User: The target is a MarR family winged helix-turn-helix transcriptional regulator from Alphaproteobacteria.

Target sequence: MAPAGLSVSQFSILSLLQAYQSLKITSLAEMLSMERTTLVRALKPLQAAGWIVAGRADSGRAFDVTLSPSGDAKVAEAIPLWKSAQDAFEREVGQDRAVRIRDEILELNLGG

Starting antibody Fv, numbered sequentially along each chain: VH: QVKLVESGGGVVQPGRSLRLSCEASGFDIEDANMHWVRQAPGKGLEWVAVIDFLSDEKYYADSVKGRFTISRDNSKNTVFMQMDSLRAEDTAVYYCHRTDVLSDYEEGYWGQGTLVTVSS VL: DIQMTQSPSTLSASVGDRVTITCRASQSVEKDLAWYQQKAGKAPKLLIYKASSLQSGVPSRFSGSGSETDFTLTISSLQPDDVATYYCQQYQRTPLTFGQGTKVEIK

Here is the predicted structure of the unmutated complex.
Amino acid sequence: MAPAGLSVSQFSILSLLQAYQSLKITSLAEMLSMERTTLVRALKPLQAAGWIVAGRADSGRAFDVTLSPSGDAKVAEAIPLWKSAQDAFEREVGQDRAVRIRDEILELNLGG
Amino acid sequence: QVKLVESGGGVVQPGRSLRLSCEASGFDIEDANMHWVRQAPGKGLEWVAVIDFLSDEKYYADSVKGRFTISRDNSKNTVFMQMDSLRAEDTAVYYCHRTDVLSDYEEGYWGQGTLVTVSS
Amino acid sequence: DIQMTQSPSTLSASVGDRVTITCRASQSVEKDLAWYQQKAGKAPKLLIYKASSLQSGVPSRFSGSGSETDFTLTISSLQPDDVATYYCQQYQRTPLTFGQGTKVEIK
Repeated sequence: MAPAGLSVSQFSILSLLQAYQSLKITSLAEMLSMERTTLVRALKPLQAAGWIVAGRADSGRAFDVTLSPSGDAKVAEAIPLWKSAQDAFEREVGQDRAVRIRDEILELNLGG
Repeated sequence: QVKLVESGGGVVQPGRSLRLSCEASGFDIEDANMHWVRQAPGKGLEWVAVIDFLSDEKYYADSVKGRFTISRDNSKNTVFMQMDSLRAEDTAVYYCHRTDVLSDYEEGYWGQGTLVTVSS
Repeated sequence: DIQMTQSPSTLSASVGDRVTITCRASQSVEKDLAWYQQKAGKAPKLLIYKASSLQSGVPSRFSGSGSETDFTLTISSLQPDDVATYYCQQYQRTPLTFGQGTKVEIK
């Protein structure tokens, strides 16, 4: 269903953690526009998979969320698969049409 | 309504053990960082231990490392602290305390405390 | 370990006075700093988190400021209900550490 076996939320979380190295829950929730309790529960499967850990207190910030080495590897695997899926979509519908579809979706999401 | 209730304190001789419990209601402890903080009579606050919400990683103050063990049982919504090799300087009120994995603190983030007295 | 030093240790002021308590960290804690109020015989109560964010239900006469190593708790107009001991705490790194406390009294 999703490239690399990741949902959009999971890919987004892991990608942000790769980009920023470590983040507090509140920062991650703000960046994702996600309610904090929803984010806490979304993090649990990623921890169970071994891809994220709590930050190391004696060598880093307490309670930050970080990628593990296997999480780093998972993001590295996922990026080209997500790009390939985007490229395939653009080939099928054309770049102009893909842009219009994206713009219409963004307009609906702005609401109000 | 968030509530934390500590129990298990008492009077013990040096070298003995006690197990503290902190029963939570109004939230799931598996979604929070849970701490123990102590206060010796007439003294300031001292952080003792934490178990984190994400990985169940455990961190301790140097003064208790190797003697105290924090744990949790999510099915009972309860945090524990096993205190071994107790010393007179461990005499304190012990508070269970929740901190901000979630940015909105609520009233009741601290328990009322349980007194541990270590004396011969 | 990050040492937290509060000043003053004891503070006496009149009702209505502006009260300032300072807290200095031995190394940067960015804004990962909380202020707690503890009344005699009670558990501590959170006032301020993230250096300057006021906890829900805390009167607006309380405010916090600062970052990195130097932090201030201000009570703009001291009230009788504010008689307590105040603690800062850094929560950037374990071991989490408190300042030694500031006892606020009314003359």

Reply: All structures and effects on binding here are computed predictions, not measurements.

User: Is heavy E57->L/V101->P/L102->V predicted to strengthen or weaken binding?

Reply: Predicted to strengthen it, so this mutant becomes the reference. Heavy L57 meets target A54, where glutamate had no lasting contact. Heavy P101 leaves target V40 and only grazes I25 and T26. Heavy V102 keeps target R36, trades T37 for I25 and adds a backbone hydrogen bond to T26. The new nonpolar contacts may help, but no change can be credited alone.

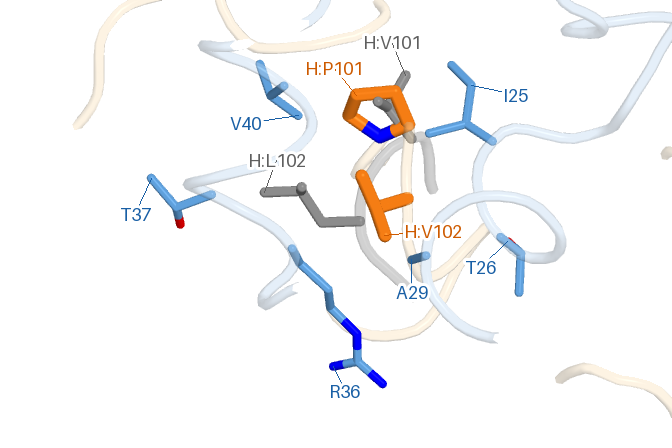
Heavy V101->P/L102->V, with old side chains gray, new ones orange, and target residues including I25, T26, R36 and V40 blue. Each close-up shows one of several predicted models, with close polar atoms joined by dashes; the discussion ignores those that don't recur across predictions.

User: What's the verdict on heavy A32->Y/light R93->Y?

Reply: Favourable: predicted binding improves, and both changes carry forward. Heavy Y32 rests against target R36, which alanine did not reach. Light Y93 replaces a hydrogen bond to the target S59 backbone with packing on G60 and R61. Aromatic rings pair well with arginine, so either could contribute.

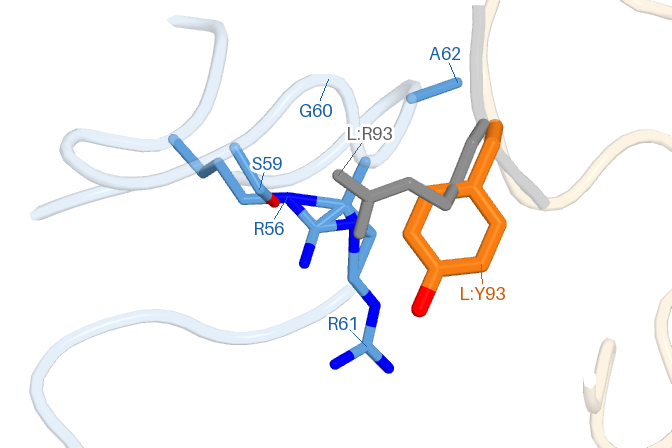
Light R93->Y beside target S59, G60 and R61.

User: Tell me whether light T94->V gains or loses affinity.

Reply: Neither; predicted affinity is about the same, so threonine stays. Valine keeps the backbone-to-backbone hydrogen bond with target G60 but loses the hydroxyl's bond to it. New packing against G60 and A62 may compensate.

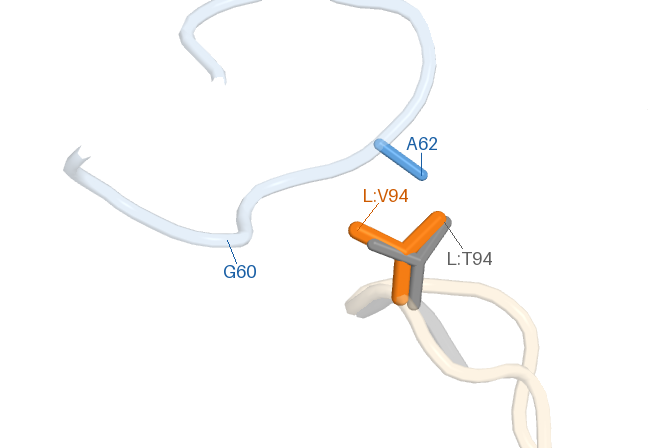
Light T94->V beside target G60 and A62.

User: Does binding get worse or better with heavy L54->V/light L96->I?

Reply: Worse, by the predictions, so neither is kept. Heavy L54 lies against target helix residues L43, K44 and Q47, whereas the shorter valine touches I52 and V53 and makes a backbone hydrogen bond to Q47. Light I96 still meets target F63. Heavy F53 loses target V40, and light E30 its salt bridge with target R61. Reduced helix packing may be part of the cost.

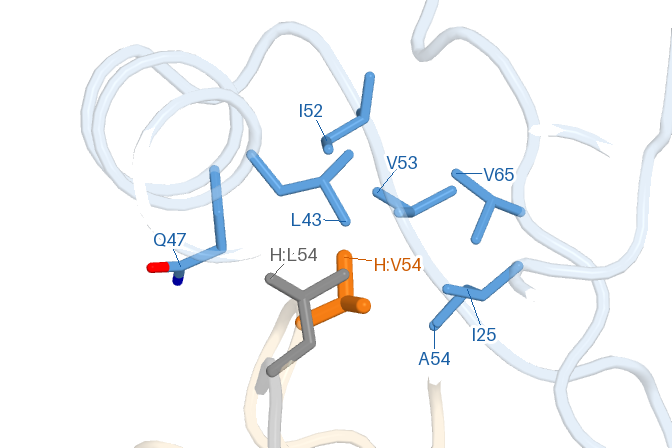
Heavy L54->V among target L43, Q47, I52 and V53.

User: Would heavy L54->I/light Y93->W be preferred over the reference?

Reply: No, the reference is predicted to bind better. Heavy I54 keeps target L43 and Q47 but exchanges K44 for I25. Light W93 covers target S59 as well as G60 and R61. These contacts don't readily explain the decline.

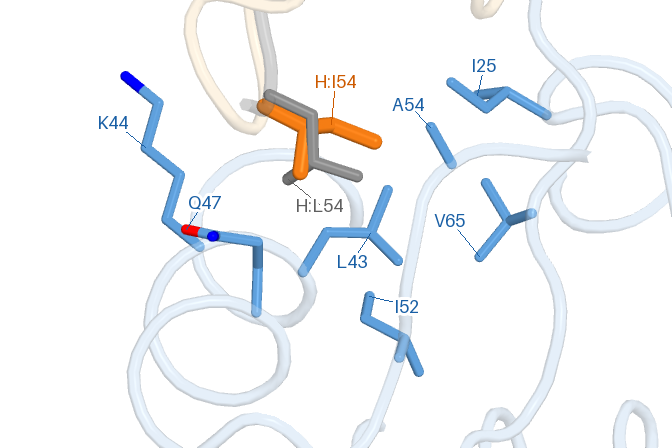
Heavy L54->I among target I25, L43, K44 and Q47.

User: Does heavy D31->M/heavy L54->S/light Q92->Y weaken or strengthen the association?

Reply: It weakens the modelled association, and the reference stands. Heavy M31 touches target T37 and V40 but forfeits the K44 salt bridge and the backbone hydrogen bond to R36. Heavy S54 swaps leucine's packing for a hydrogen bond to target Q47. Light Y92 adds contact with target R61, which the heavy-chain losses may outweigh.

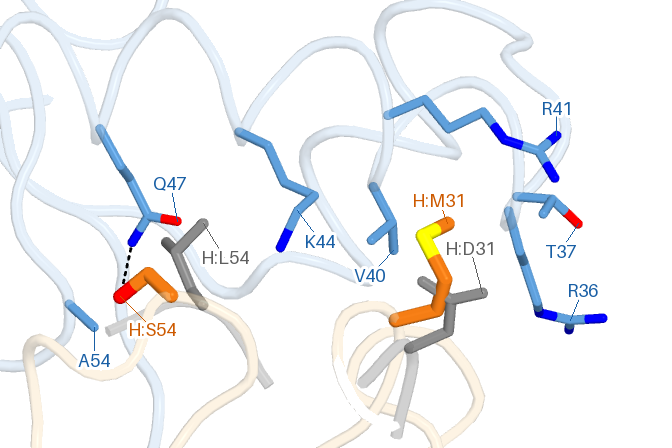
Heavy D31->M/L54->S near target T37, V40, K44 and Q47.

User: Is heavy D52->P/L54->I/D100->S predicted to strengthen or weaken binding?

Reply: Predicted to weaken it, so none is retained. Heavy P52 sits more firmly on target A54, and heavy I54 shifts from target L43 and K44 toward strand residues V53, A54 and V65. Heavy S100 loses aspartate's packing and salt bridge with target R36. Both the shift and the missing charge could matter.

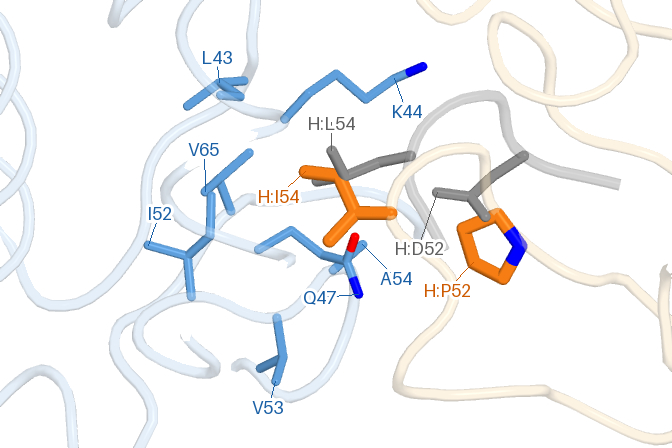
Heavy D52->P/L54->I near target Q47, V53, A54 and V65.

User: What's the verdict on heavy Y32->E?

Reply: Unfavourable, with weaker predicted binding, so tyrosine remains. Glutamate replaces ring packing on target R36 with a salt bridge. Heavy D100 already pairs with that arginine, so another acid may not repay the cost of shedding its water.

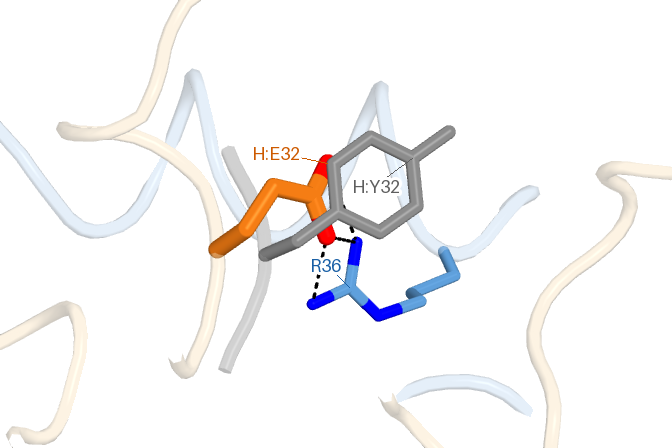
Heavy Y32->E beside target R36.

User: Tell me whether light Q92->L gains or loses affinity.

Reply: It gains predicted affinity and becomes the reference. Leucine lies along target R61, though the backbone hydrogen bond with A62 goes. Heavy S55 now meets target Q47, heavy Y59 meets target A62, and light E30 pairs with target K24. A nonpolar side chain plausibly suits the arginine's hydrocarbon stem.

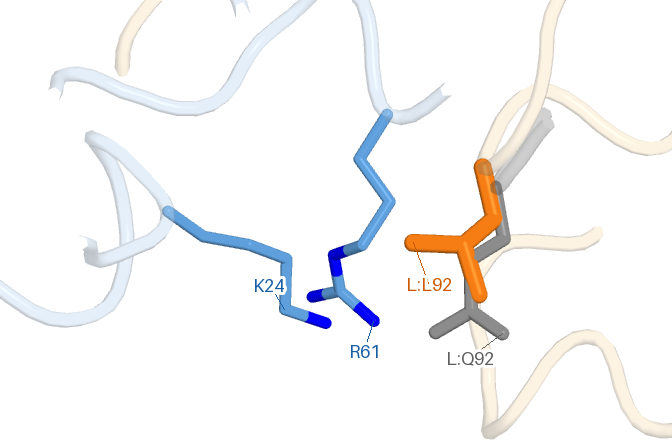
Light Q92->L beside target K24 and R61.

User: Does binding get worse or better with heavy G108->T/light L92->E/light Y93->N?

Reply: It is expected to get worse, leaving the reference unchanged. Light E92 trades packing for salt bridges with target K24 and R61, while light N93 only brushes target G60 and R61, which tyrosine covered. Heavy 108 makes no stable contact either way. Thinner packing on this target loop may be responsible.

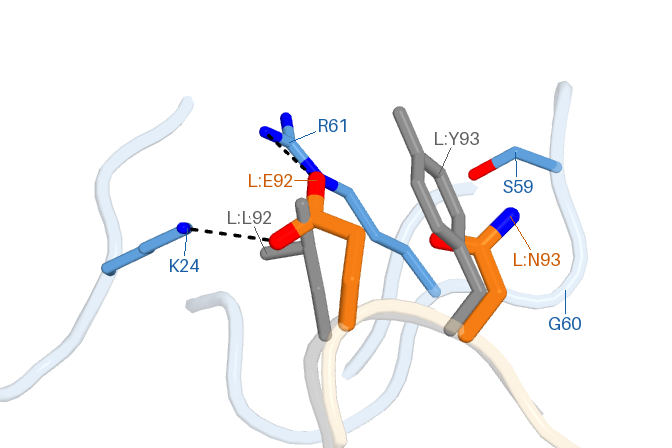
Light L92->E/Y93->N near target K24, G60 and R61.

User: Would light L92->E alone be preferred over the reference?

Reply: No, the reference has better computed binding. Glutamate again pairs with target K24 and R61, and restores the A62 backbone bond. However, leucine's packing on R61 disappears, as do contacts elsewhere with target Q47, A62 and F63. Packing seems worth more here than complementary charge.

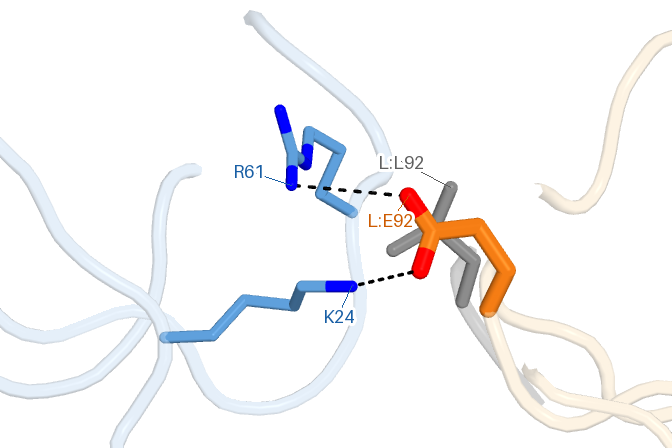
Light L92->E beside target K24 and R61.

User: Does heavy Y32->A/heavy L54->F/light L92->Q weaken or strengthen the association?

Reply: It greatly weakens the predicted association and is dropped. Heavy A32 loses tyrosine's packing and hydrogen bond with target R36. The bulkier heavy F54 leaves target L43 and K44 for I52 and V65. Light Q92 gives up target R61 and regains the A62 backbone bond. Losses at separate patches probably add up.

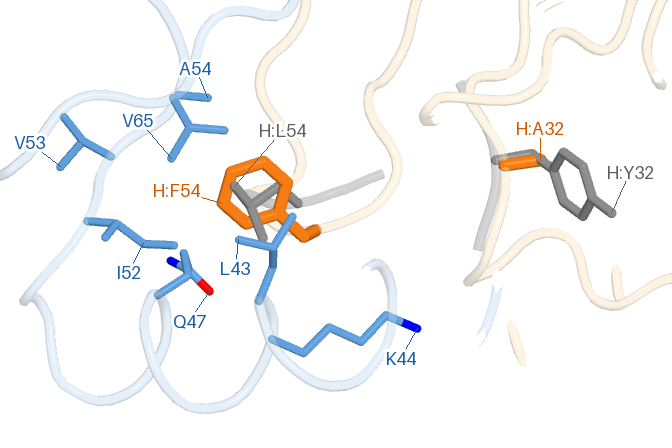
Heavy Y32->A/L54->F with target L43, K44, I52 and V65.

User: Is heavy N33->Y/D104->G/G108->T predicted to strengthen or weaken binding?

Reply: Predicted to strengthen it, making this mutant the reference. Heavy Y33 contacts target F63, as asparagine did, but offers an aromatic ring, and heavy H35 joins it. Heavy G104 loosens contact with target T26, while heavy T108 has no steady partner. Better enclosure of target F63 is a plausible reason, though no mutant isolates it.

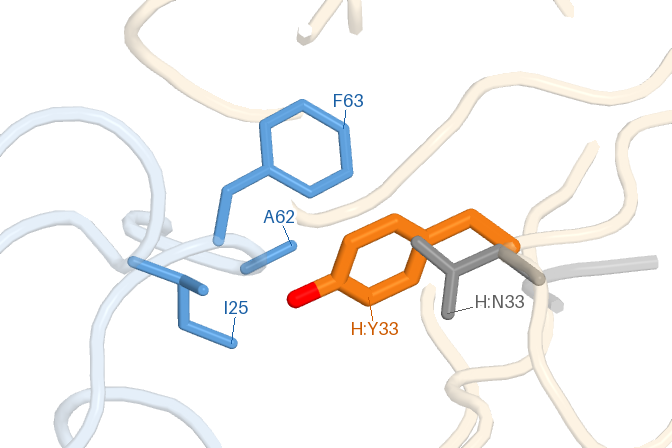
Heavy N33->Y near target I25, A62 and F63.

User: What's the verdict on heavy S55->E/light T94->F?

Reply: Unfavourable, with far weaker predicted binding, so both are discarded. Heavy E55 presses on target Q47, which serine only skimmed. Light F94 keeps the backbone pairing with target G60 and reaches A62 and F63, but loses the hydroxyl's bond. Heavy Y59 loses target A62, and heavy V102 loses target L39. Crowding is possible, but the contacts don't explain so large a drop.

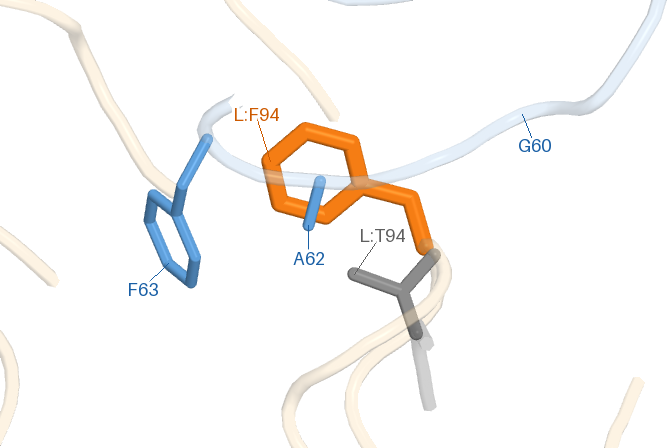
Light T94->F beside target G60, A62 and F63.

User: Tell me whether heavy S103->T/light L92->E/light T94->V gains or loses affinity.

Reply: It loses predicted affinity, so the reference holds. Heavy 103 still just grazes target T26. Light E92 turns packing on target K24 and R61 into salt bridges, and light V94 swaps the hydroxyl's bond to target G60 for packing. Given the earlier single changes, glutamate is the likeliest cause.

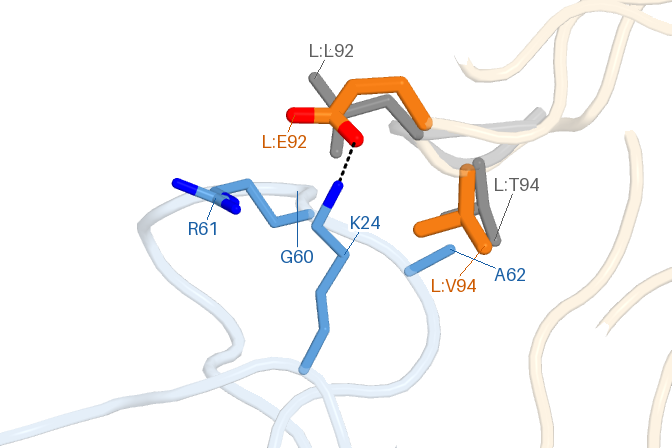
Light L92->E/T94->V near target K24, G60, R61 and A62.

User: Which design is best overall?

Reply: The one carrying heavy A32->Y/N33->Y/E57->L/V101->P/L102->V/D104->G/G108->T and light Q92->L/R93->Y. It is predicted to bind far better than the start, with a confidently modelled interface.

Its sequence: VH: QVKLVESGGGVVQPGRSLRLSCEASGFDIEDYYMHWVRQAPGKGLEWVAVIDFLSDLKYYADSVKGRFTISRDNSKNTVFMQMDSLRAEDTAVYYCHRTDPVSGYEETYWGQGTLVTVSS VL: DIQMTQSPSTLSASVGDRVTITCRASQSVEKDLAWYQQKAGKAPKLLIYKASSLQSGVPSRFSGSGSETDFTLTISSLQPDDVATYYCQQYLYTPLTFGQGTKVEIK

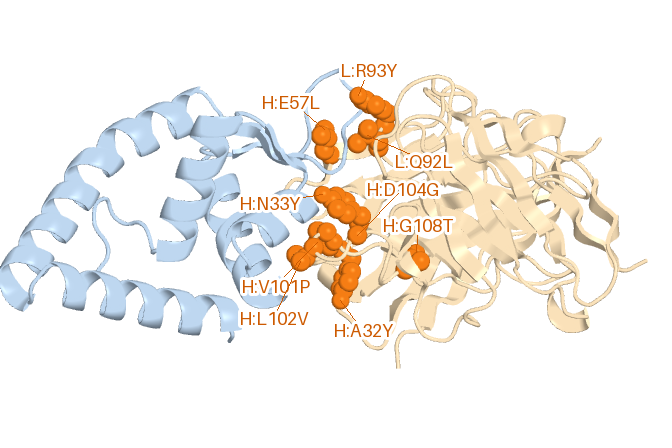
The whole final complex, target pale blue and binder pale orange, with side chains that differ from the start as orange spheres.

User: What does this target want from a binder?

Reply: The predictions favour aromatic and nonpolar packing, even against basic residues: heavy Y32 on target R36, light L92 and Y93 on target R61, and heavy Y33 on target F63. Compact heavy P101 and V102 cover target I25, R36 and L39. Leucine appears to suit heavy 54, against target L43, K44 and Q47; every mutant replacing it fares worse, though each carries other changes.

The favoured design also keeps its acids, with heavy D31 pairing with target K44, heavy D100 with target R36, and light E30 and D32 with target K24. Light 94 bonds to the target G60 backbone and accepts threonine or valine.

The predictions argue against trading packing for glutamate at heavy 32 or light 92, however attractive the salt bridge looks, and against combining glutamate at heavy 55 with phenylalanine at light 94.